# Reading an antibody interface on RsfS

A phenylalanine projects from a helix of ribosomal silencing factor RsfS, from Alphaproteobacteria, offering a broad, nonpolar face to a binder. Here that binder is an antibody Fv.

Target sequence: MLSLIKSTLEDDKAEDLVTIDLTDKTSLADHMVIATGSSSRRVAAMAEHIVEAIKDAGQGRASAEGTEQGDWVLVDTGDVIVHLFRPEVRAFYNIEEMWGVENPALKQQAARLY

Starting Fv: VH: QVQLQESGPGLVKPSETLSLTCTVSGFINVFNHWHWVRQAPGKGLEWLGVILYGGAANYNTPFTSRLTISVDTSKNQFSLKLSSVTAADTAVYYCARGKGPTLEHWGQGTLVTVSS VL: EIVLTQSPDFQSVTPKEKVTITCRASQSVTGILHWYQQKPDQSPKLLIKHASTLQSGIPSRFSGSGSGTDFTLTINSLEAEDAATYYCQQDYGLRGTFGQGTKLEIK

Computed backbone of the complex, before any changes:
Amino acid sequence: MLSLIKSTLEDDKAEDLVTIDLTDKTSLADHMVIATGSSSRRVAAMAEHIVEAIKDAGQGRASAEGTEQGDWVLVDTGDVIVHLFRPEVRAFYNIEEMWGVENPALKQQAARLY
Amino acid sequence: QVQLQESGPGLVKPSETLSLTCTVSGFINVFNHWHWVRQAPGKGLEWLGVILYGGAANYNTPFTSRLTISVDTSKNQFSLKLSSVTAADTAVYYCARGKGPTLEHWGQGTLVTVSS
Amino acid sequence: EIVLTQSPDFQSVTPKEKVTITCRASQSVTGILHWYQQKPDQSPKLLIKHASTLQSGIPSRFSGSGSGTDFTLTINSLEAEDAATYYCQQDYGLRGTFGQGTKLEIK
């Protein structure tokens, strides 16, 4: 499951891919994946490609929420939770901090200010 | 339709722990954000914290040492514990939920009084 | 650390008038600012999300605008049922904060 999701995102040119191991933190999922798409349309397409890839591999059902706006899209695959953001939205919410992980979008945003 | 109901003791003694539960009558899904908000009598809304799918939580800065938010998915419940309470913690406590970070659904609120 | 300052704190208003409430953020929140209505003895209700998106079931006389640091809630042709306290809210870093509130009363 995780390797299929990561390869699908890599093929879609996802940026700043972060994987978080959840196995000792919650029973709701095994991993969280966070990635950036360059536009709302690309973020929505990345989510749709994950859902299709899981269906085509016969690995159960996946669902996506937020594809209409494409600012922050979540894909629930059961064992893996996928968060897809536009760059500015990823920096704005900074969910990585809640997991104790560095947010690549904040590094890039700070560098541009200087 | 999602409905939220706060429950817990209406009276808590100073220095003790305030403990509240929010019961949810719908599905808990990966996109839901679960918030606690309070309102002291005659005052404005004060955001306390949020818990995300997977159990990660953020707290309002004044509460980081006293506040714990948790979720029990087997019971469709999320809870608040606020330690070392004083009279300043007397308020109506609301639980709220959204798809994403907005507070789309609110409970009715429950008054908690901190008094000897 | 983001402070939201609403103006005015209180306004006594006549039905059918246009009412404007402002919210100023201490730093940019982009377009991510939300408005809530709270009637006496009731839970708050979401009116507008992301500065201008009117929520389902909210009358079209309500509108929102703004971006960055300056935001406005407008009620075009106030009705008696609109007497309430209004709050803006932001959620930068998934740490929500509310403005201090604006209370509207009917004259």

Every structure and outcome below is a computed prediction, with no binding measurement behind it. Each candidate makes replacements in the incumbent, the best design so far, and displaces it only by ranking higher. Antibody residues are labelled heavy or light, and unlabelled residues belong to RsfS. Numbering runs sequentially along each chain.

## CDR-L3 and CDR-H2

Candidate 1 combines heavy Gly54Ala with light Leu94His. The glycine grazes Lys25, Thr26, Leu28 and Trp99, while the leucine nestles among Trp72, Tyr93, Ile95 and Met98. The candidate is predicted to underperform the incumbent. The alanine meets Trp99, and the histidine hydrogen-bonds to the Tyr93 backbone but loses Ile95 as the pose shifts. A polar ring may suit this hydrophobic cluster poorly, though either replacement could be responsible.

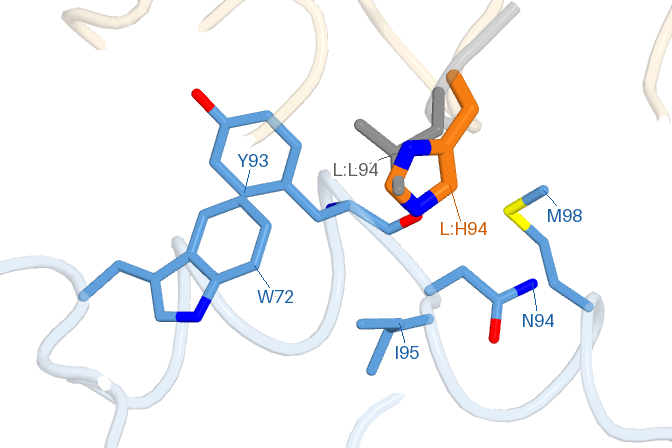
Light Leu94His beside Trp72, Tyr93, Ile95 and Met98, with the old side chain gray, the new one orange and target residues blue. Only one of the repeated predictions is pictured each time, with dashes for its possible hydrogen bonds; the text goes by what most predictions agree on, which may be fewer bonds.

Candidate 2 pairs heavy Ala57Met, at the fringe of Met98, with light Tyr92Met, whose original ring rests on Phe92. The modelled interaction keeps about the same strength. Each methionine retains its predecessor's contact, although light Arg95 loses its salt bridge to Glu97. Phe92 apparently accepts a nonaromatic partner here.

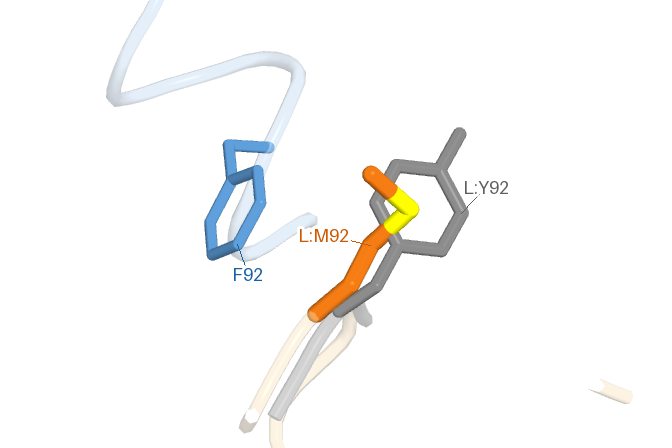
Light Tyr92Met beside target Phe92.

Candidate 3 changes that same neighbor of Phe92 through light Tyr92His. It is expected to bind more avidly and becomes the incumbent. Histidine still lies against Phe92. A smaller side chain may fit more comfortably, but the contacts do not explain the gain.

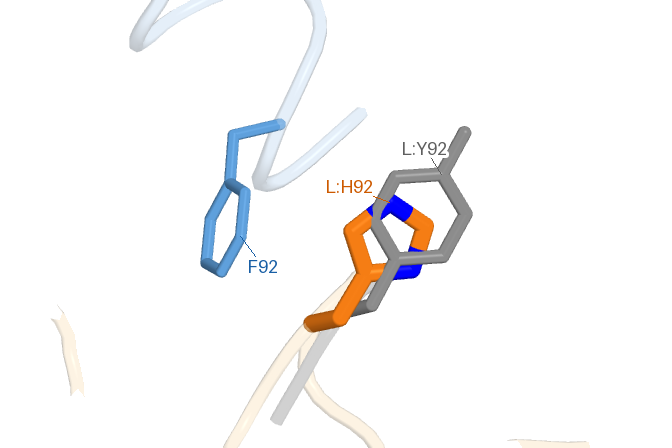
Light Tyr92His beside target Phe92.

Candidate 4 carries heavy Gly54Ser and heavy Ala56Val. The glycine skims Thr26, Leu28 and Trp99, and the alanine touches Met98 and Trp99. Predicted binding is sharply reduced. Serine now presses on Thr26 and Trp99, while valine keeps the alanine's partners. Crowding or the cost of burying a hydroxyl could be involved.

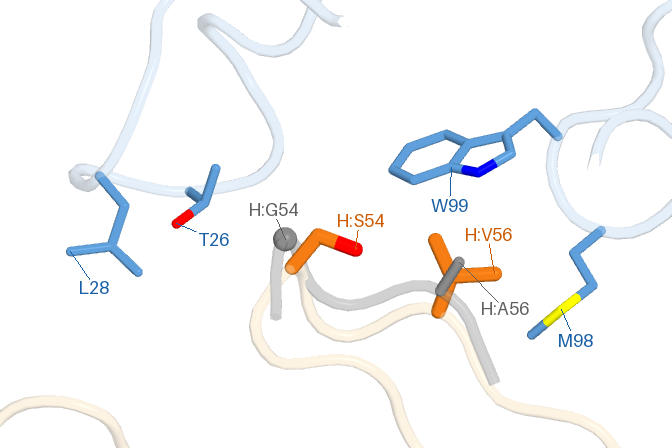
Heavy Gly54Ser and Ala56Val with Thr26, Leu28, Met98 and Trp99.

Candidate 5 introduces heavy Leu52Arg and light His92Val, replacing partners of Met98 and Phe92 respectively. Computed affinity falls steeply. No reliable pose emerges, so the new contacts are unknown. A charge beside nonpolar Met98 is a plausible liability, but the valine may also contribute.

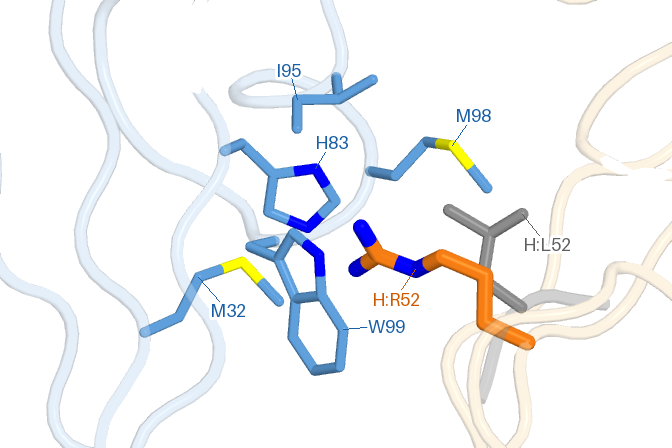
Heavy Leu52Arg laid onto the earlier pose, near Met32, His83, Ile95, Met98 and Trp99.

## CDR-H1 and CDR-L1

Candidate 6 makes heavy Phe31Ile, where the ring spans strand residues Ser63, Ala64, Glu65, Leu74 and Asp76. It underperforms the incumbent in the prediction. Isoleucine reaches only Leu74, suggesting that a short, branched side chain cannot cover this surface as a flat ring does.

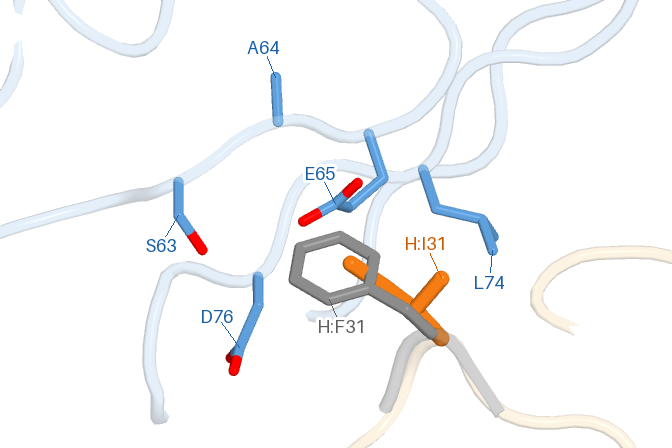
Heavy Phe31Ile with Ser63, Ala64, Glu65, Leu74 and Asp76.

Candidate 7 makes light Thr30Ile, at a threonine that only brushes Phe92. The modelled interaction gains strength, and the replacement is kept. Isoleucine settles against Phe92, and elsewhere light His50 gains contact with Gln69. Exchanging a hydroxyl for more hydrocarbon probably covers the target's ring better.

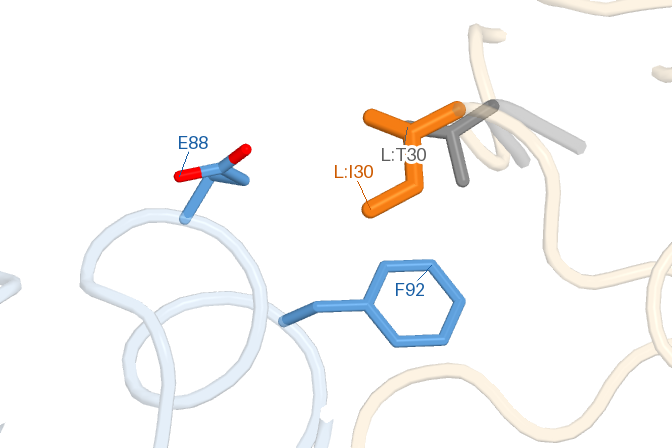
Light Thr30Ile with Glu88 and Phe92.

## Around Glu97 and Met98

Candidate 8 joins heavy Ala56Val with heavy Asn58Lys. Both original residues touch Met98, and the alanine also meets Trp99. The candidate is expected to bind about as well as the incumbent. Those contacts persist, and lysine forms a salt bridge with Glu97 while light Arg95 loses its own, perhaps an even trade. Valine's acceptance here casts suspicion on the serine in candidate 4, without isolating it.

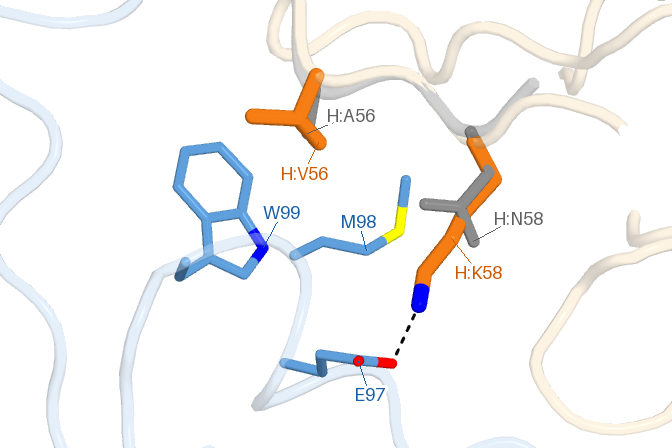
Heavy Ala56Val and Asn58Lys with Glu97, Met98 and Trp99.

Candidate 9 applies light Leu94Gly to the side chain seated among Trp72, Tyr93, Ile95 and Met98. Predicted binding is greatly reduced. Glycine offers only a backbone hydrogen bond to Tyr93. It probably leaves a hydrophobic hollow unfilled and may also loosen the loop.

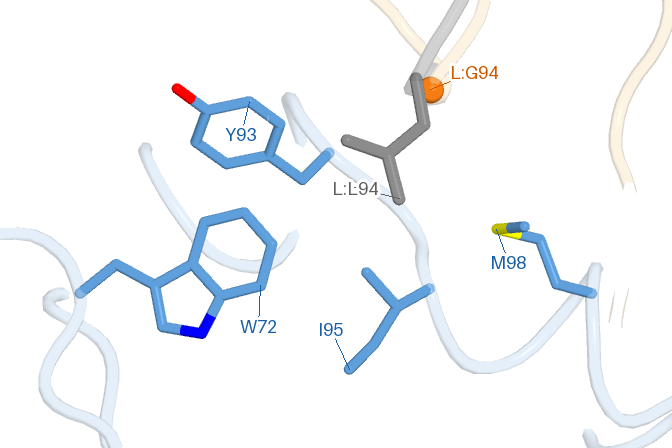
Light Leu94Gly with Trp72, Tyr93, Ile95 and Met98.

Candidate 10 combines heavy Asn58Arg, beside Met98, with light His50Asn, whose CDR-L2 histidine hydrogen-bonds to Gln69. Computed affinity is essentially unchanged. Arginine keeps Met98 and pairs with Glu97, again at the expense of light Arg95, while light Asn50 makes no lasting contact. The bridge seems merely to change hands, and the histidine's bond appears dispensable in this combination.

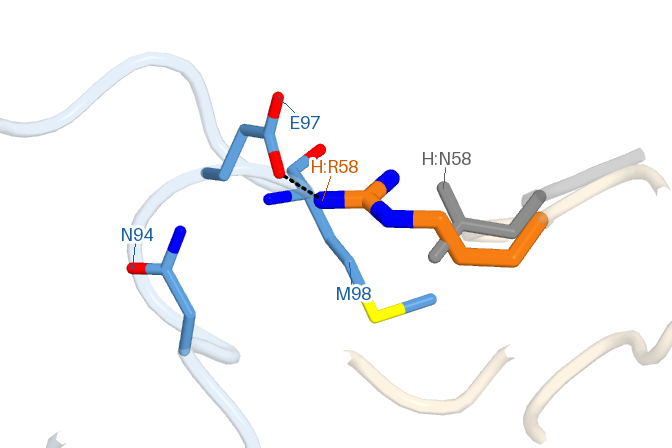
Heavy Asn58Arg with Asn94, Glu97 and Met98.

## The loops around Trp72 and Tyr93

Candidate 11 brings heavy Trp34Phe in CDR-H1 and heavy Thr102Pro in CDR-H3, where neither original residue steadily touches RsfS. It is predicted to outperform the incumbent, and both replacements carry forward. Neither new residue makes a steady contact, so direct interactions offer no explanation. One or both might help position the neighboring heavy His33 and heavy Pro101.

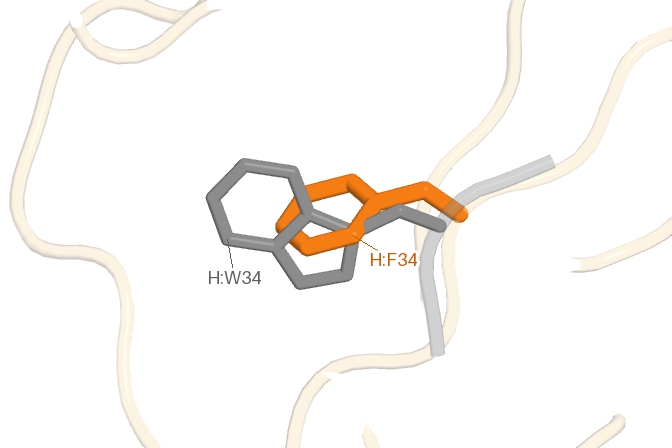
Heavy Trp34Phe, with no target residue near enough to draw.

Candidate 12 couples heavy Asn58Arg, next to Met98, with light Ile32Pro, where isoleucine spans Phe92 and Tyr93. The modelled interaction loses much of its strength. Arginine bonds to Glu97 and the backbones of Tyr93 and Asn94, and light Asp91 gains Tyr93. However, the new proline keeps only Phe92, heavy Pro101 leaves Trp72 and Tyr93, and light Leu94 leaves Met98. Since candidate 10 tolerates the arginine, the proline is the likelier source of this disturbed packing.

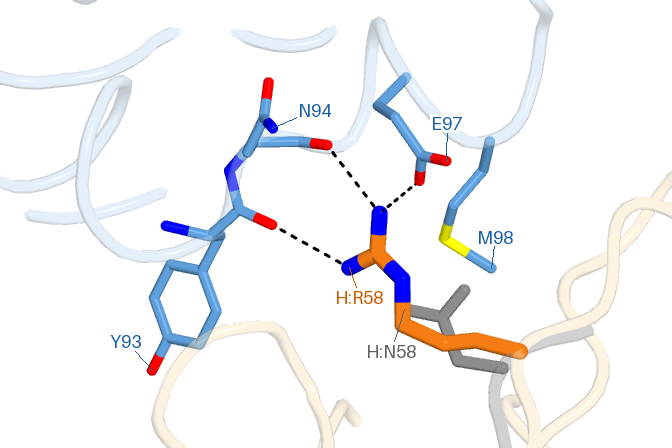
Heavy Asn58Arg with Tyr93, Asn94, Glu97 and Met98.

Candidate 13 makes heavy His33Phe, changing a ring that leans on Trp72. It is expected to bind about as well as the incumbent. Phenylalanine preserves that contact, while heavy Lys99 stops packing against Glu65. Either ring seems adequate against the tryptophan.

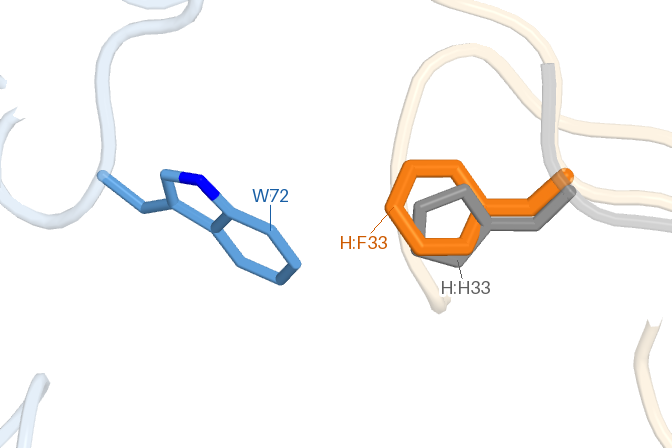
Heavy His33Phe beside Trp72.

## The Phe92 and Leu28 flanks

Candidate 14 applies light Val29Phe to another neighbor of Phe92. Predicted binding is reduced. The new ring still touches Phe92, so the contacts leave the loss unexplained, though extra bulk may strain CDR-L1.

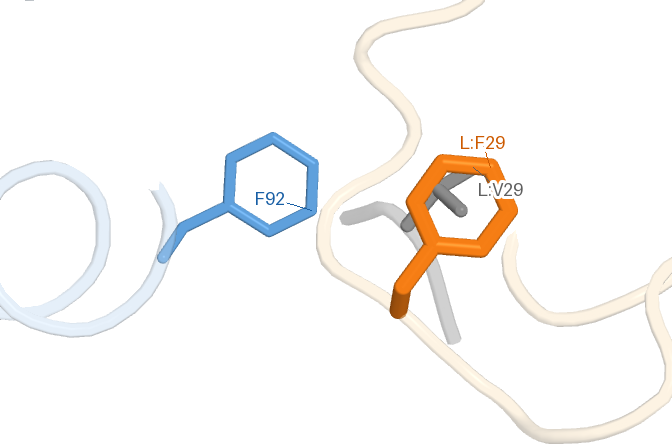
Light Val29Phe beside Phe92.

Candidate 15 introduces heavy Tyr53Asn and light Val29Trp, at positions resting on Leu28 and Phe92 respectively. Computed affinity drops sharply. Both contacts survive and heavy Thr73 gains Leu28, but heavy Lys99 loses packing against Glu65, heavy Pro101 loses Trp72, and light Arg95 loses its salt bridge. An oversized tryptophan would echo candidate 14, though removing the tyrosine may matter too.

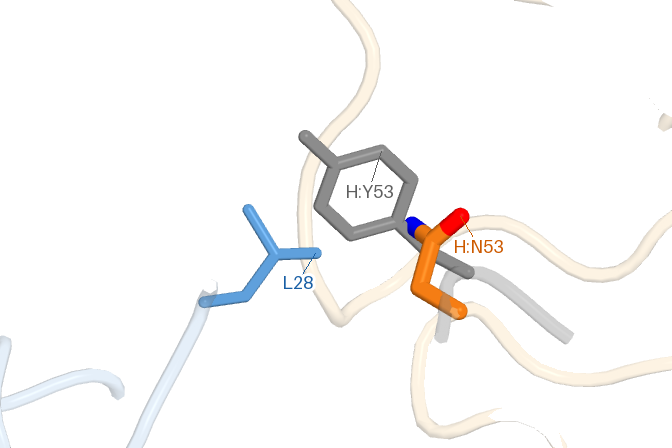
Heavy Tyr53Asn beside Leu28.

Candidate 16 pairs heavy Gly54Leu with light Gly93Asn. The heavy glycine scarcely reaches Thr26, Leu28 and Trp99, and the light glycine shares a backbone hydrogen bond with Phe92. The candidate is predicted to outperform the incumbent and takes its place. Leucine lies against Leu28 and Trp99, asparagine keeps the backbone bond and adds a hydrogen bond to Asn94, and light Asp91 meets Tyr93. Leucine may span a nonpolar gap that alanine and serine cannot, but either replacement could supply the gain.

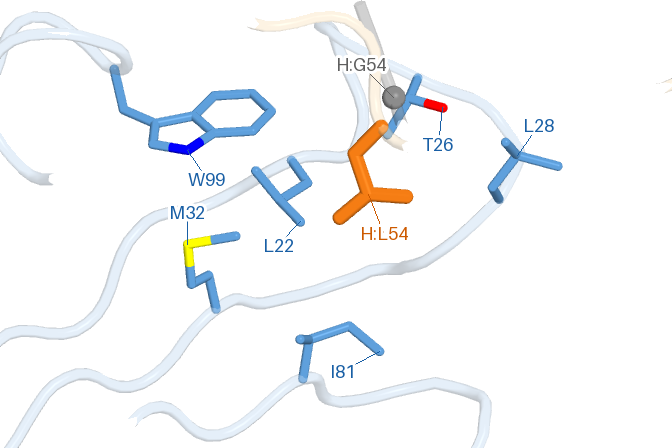
Heavy Gly54Leu with Leu22, Thr26, Leu28, Met32, Ile81 and Trp99.

Candidate 17 changes two partners of Phe92 through light Val29Pro and light His92Ser. The modelled interaction roughly holds its strength, so the incumbent stays. Both new residues touch Phe92, suggesting that compact side chains suffice at these positions.

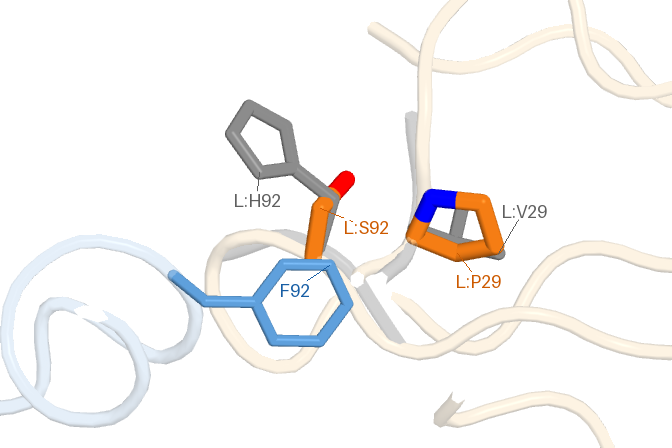
Light Val29Pro and His92Ser beside target Phe92.

## The whole interface

Candidate 16 ranks best overall, far above the start, with a confidently predicted interface. It carries heavy Trp34Phe, Gly54Leu and Thr102Pro, together with light Thr30Ile, Tyr92His and Gly93Asn.

Its sequence: VH: QVQLQESGPGLVKPSETLSLTCTVSGFINVFNHFHWVRQAPGKGLEWLGVILYLGAANYNTPFTSRLTISVDTSKNQFSLKLSSVTAADTAVYYCARGKGPPLEHWGQGTLVTVSS VL: EIVLTQSPDFQSVTPKEKVTITCRASQSVIGILHWYQQKPDQSPKLLIKHASTLQSGIPSRFSGSGSGTDFTLTINSLEAEDAATYYCQQDHNLRGTFGQGTKLEIK

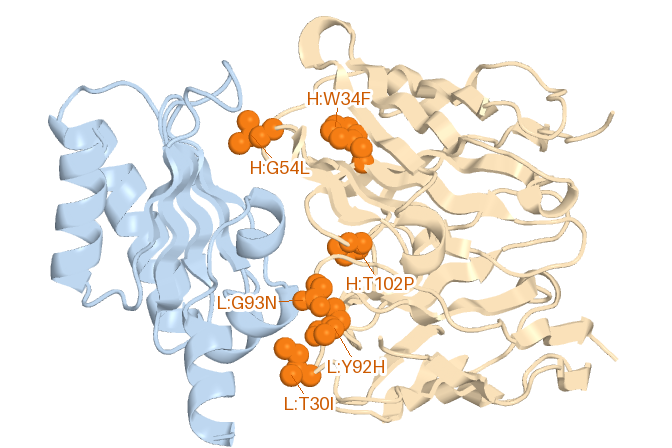
The final complex, with RsfS pale blue, the Fv pale orange and side chains that differ from the start as orange spheres.

The predictions favor close, largely nonpolar coverage of this target. Phe92 is best served by isoleucines at light 30 and 32, with modestly sized residues at light 29 and 92. Light Leu94 suits the cluster of Trp72, Tyr93, Ile95 and Met98, with heavy Leu52 also covering Met98. The strands favor a broad ring at heavy 31 and accept histidine or phenylalanine at heavy 33. Heavy Leu54 with light Asn93, and heavy Phe34 with heavy Pro102, are supported only as pairs.

One positive partner for Glu97 appears sufficient, and added polar bonds do not seem to repay lost packing. The predictions argue against stripping the side chain from light 94, shortening heavy 31 or putting a large aromatic at light 29. With less certainty, because each comes paired with another replacement, they also disfavor arginine at heavy 52, asparagine at heavy 53, serine at heavy 54, proline at light 32 and histidine at light 94.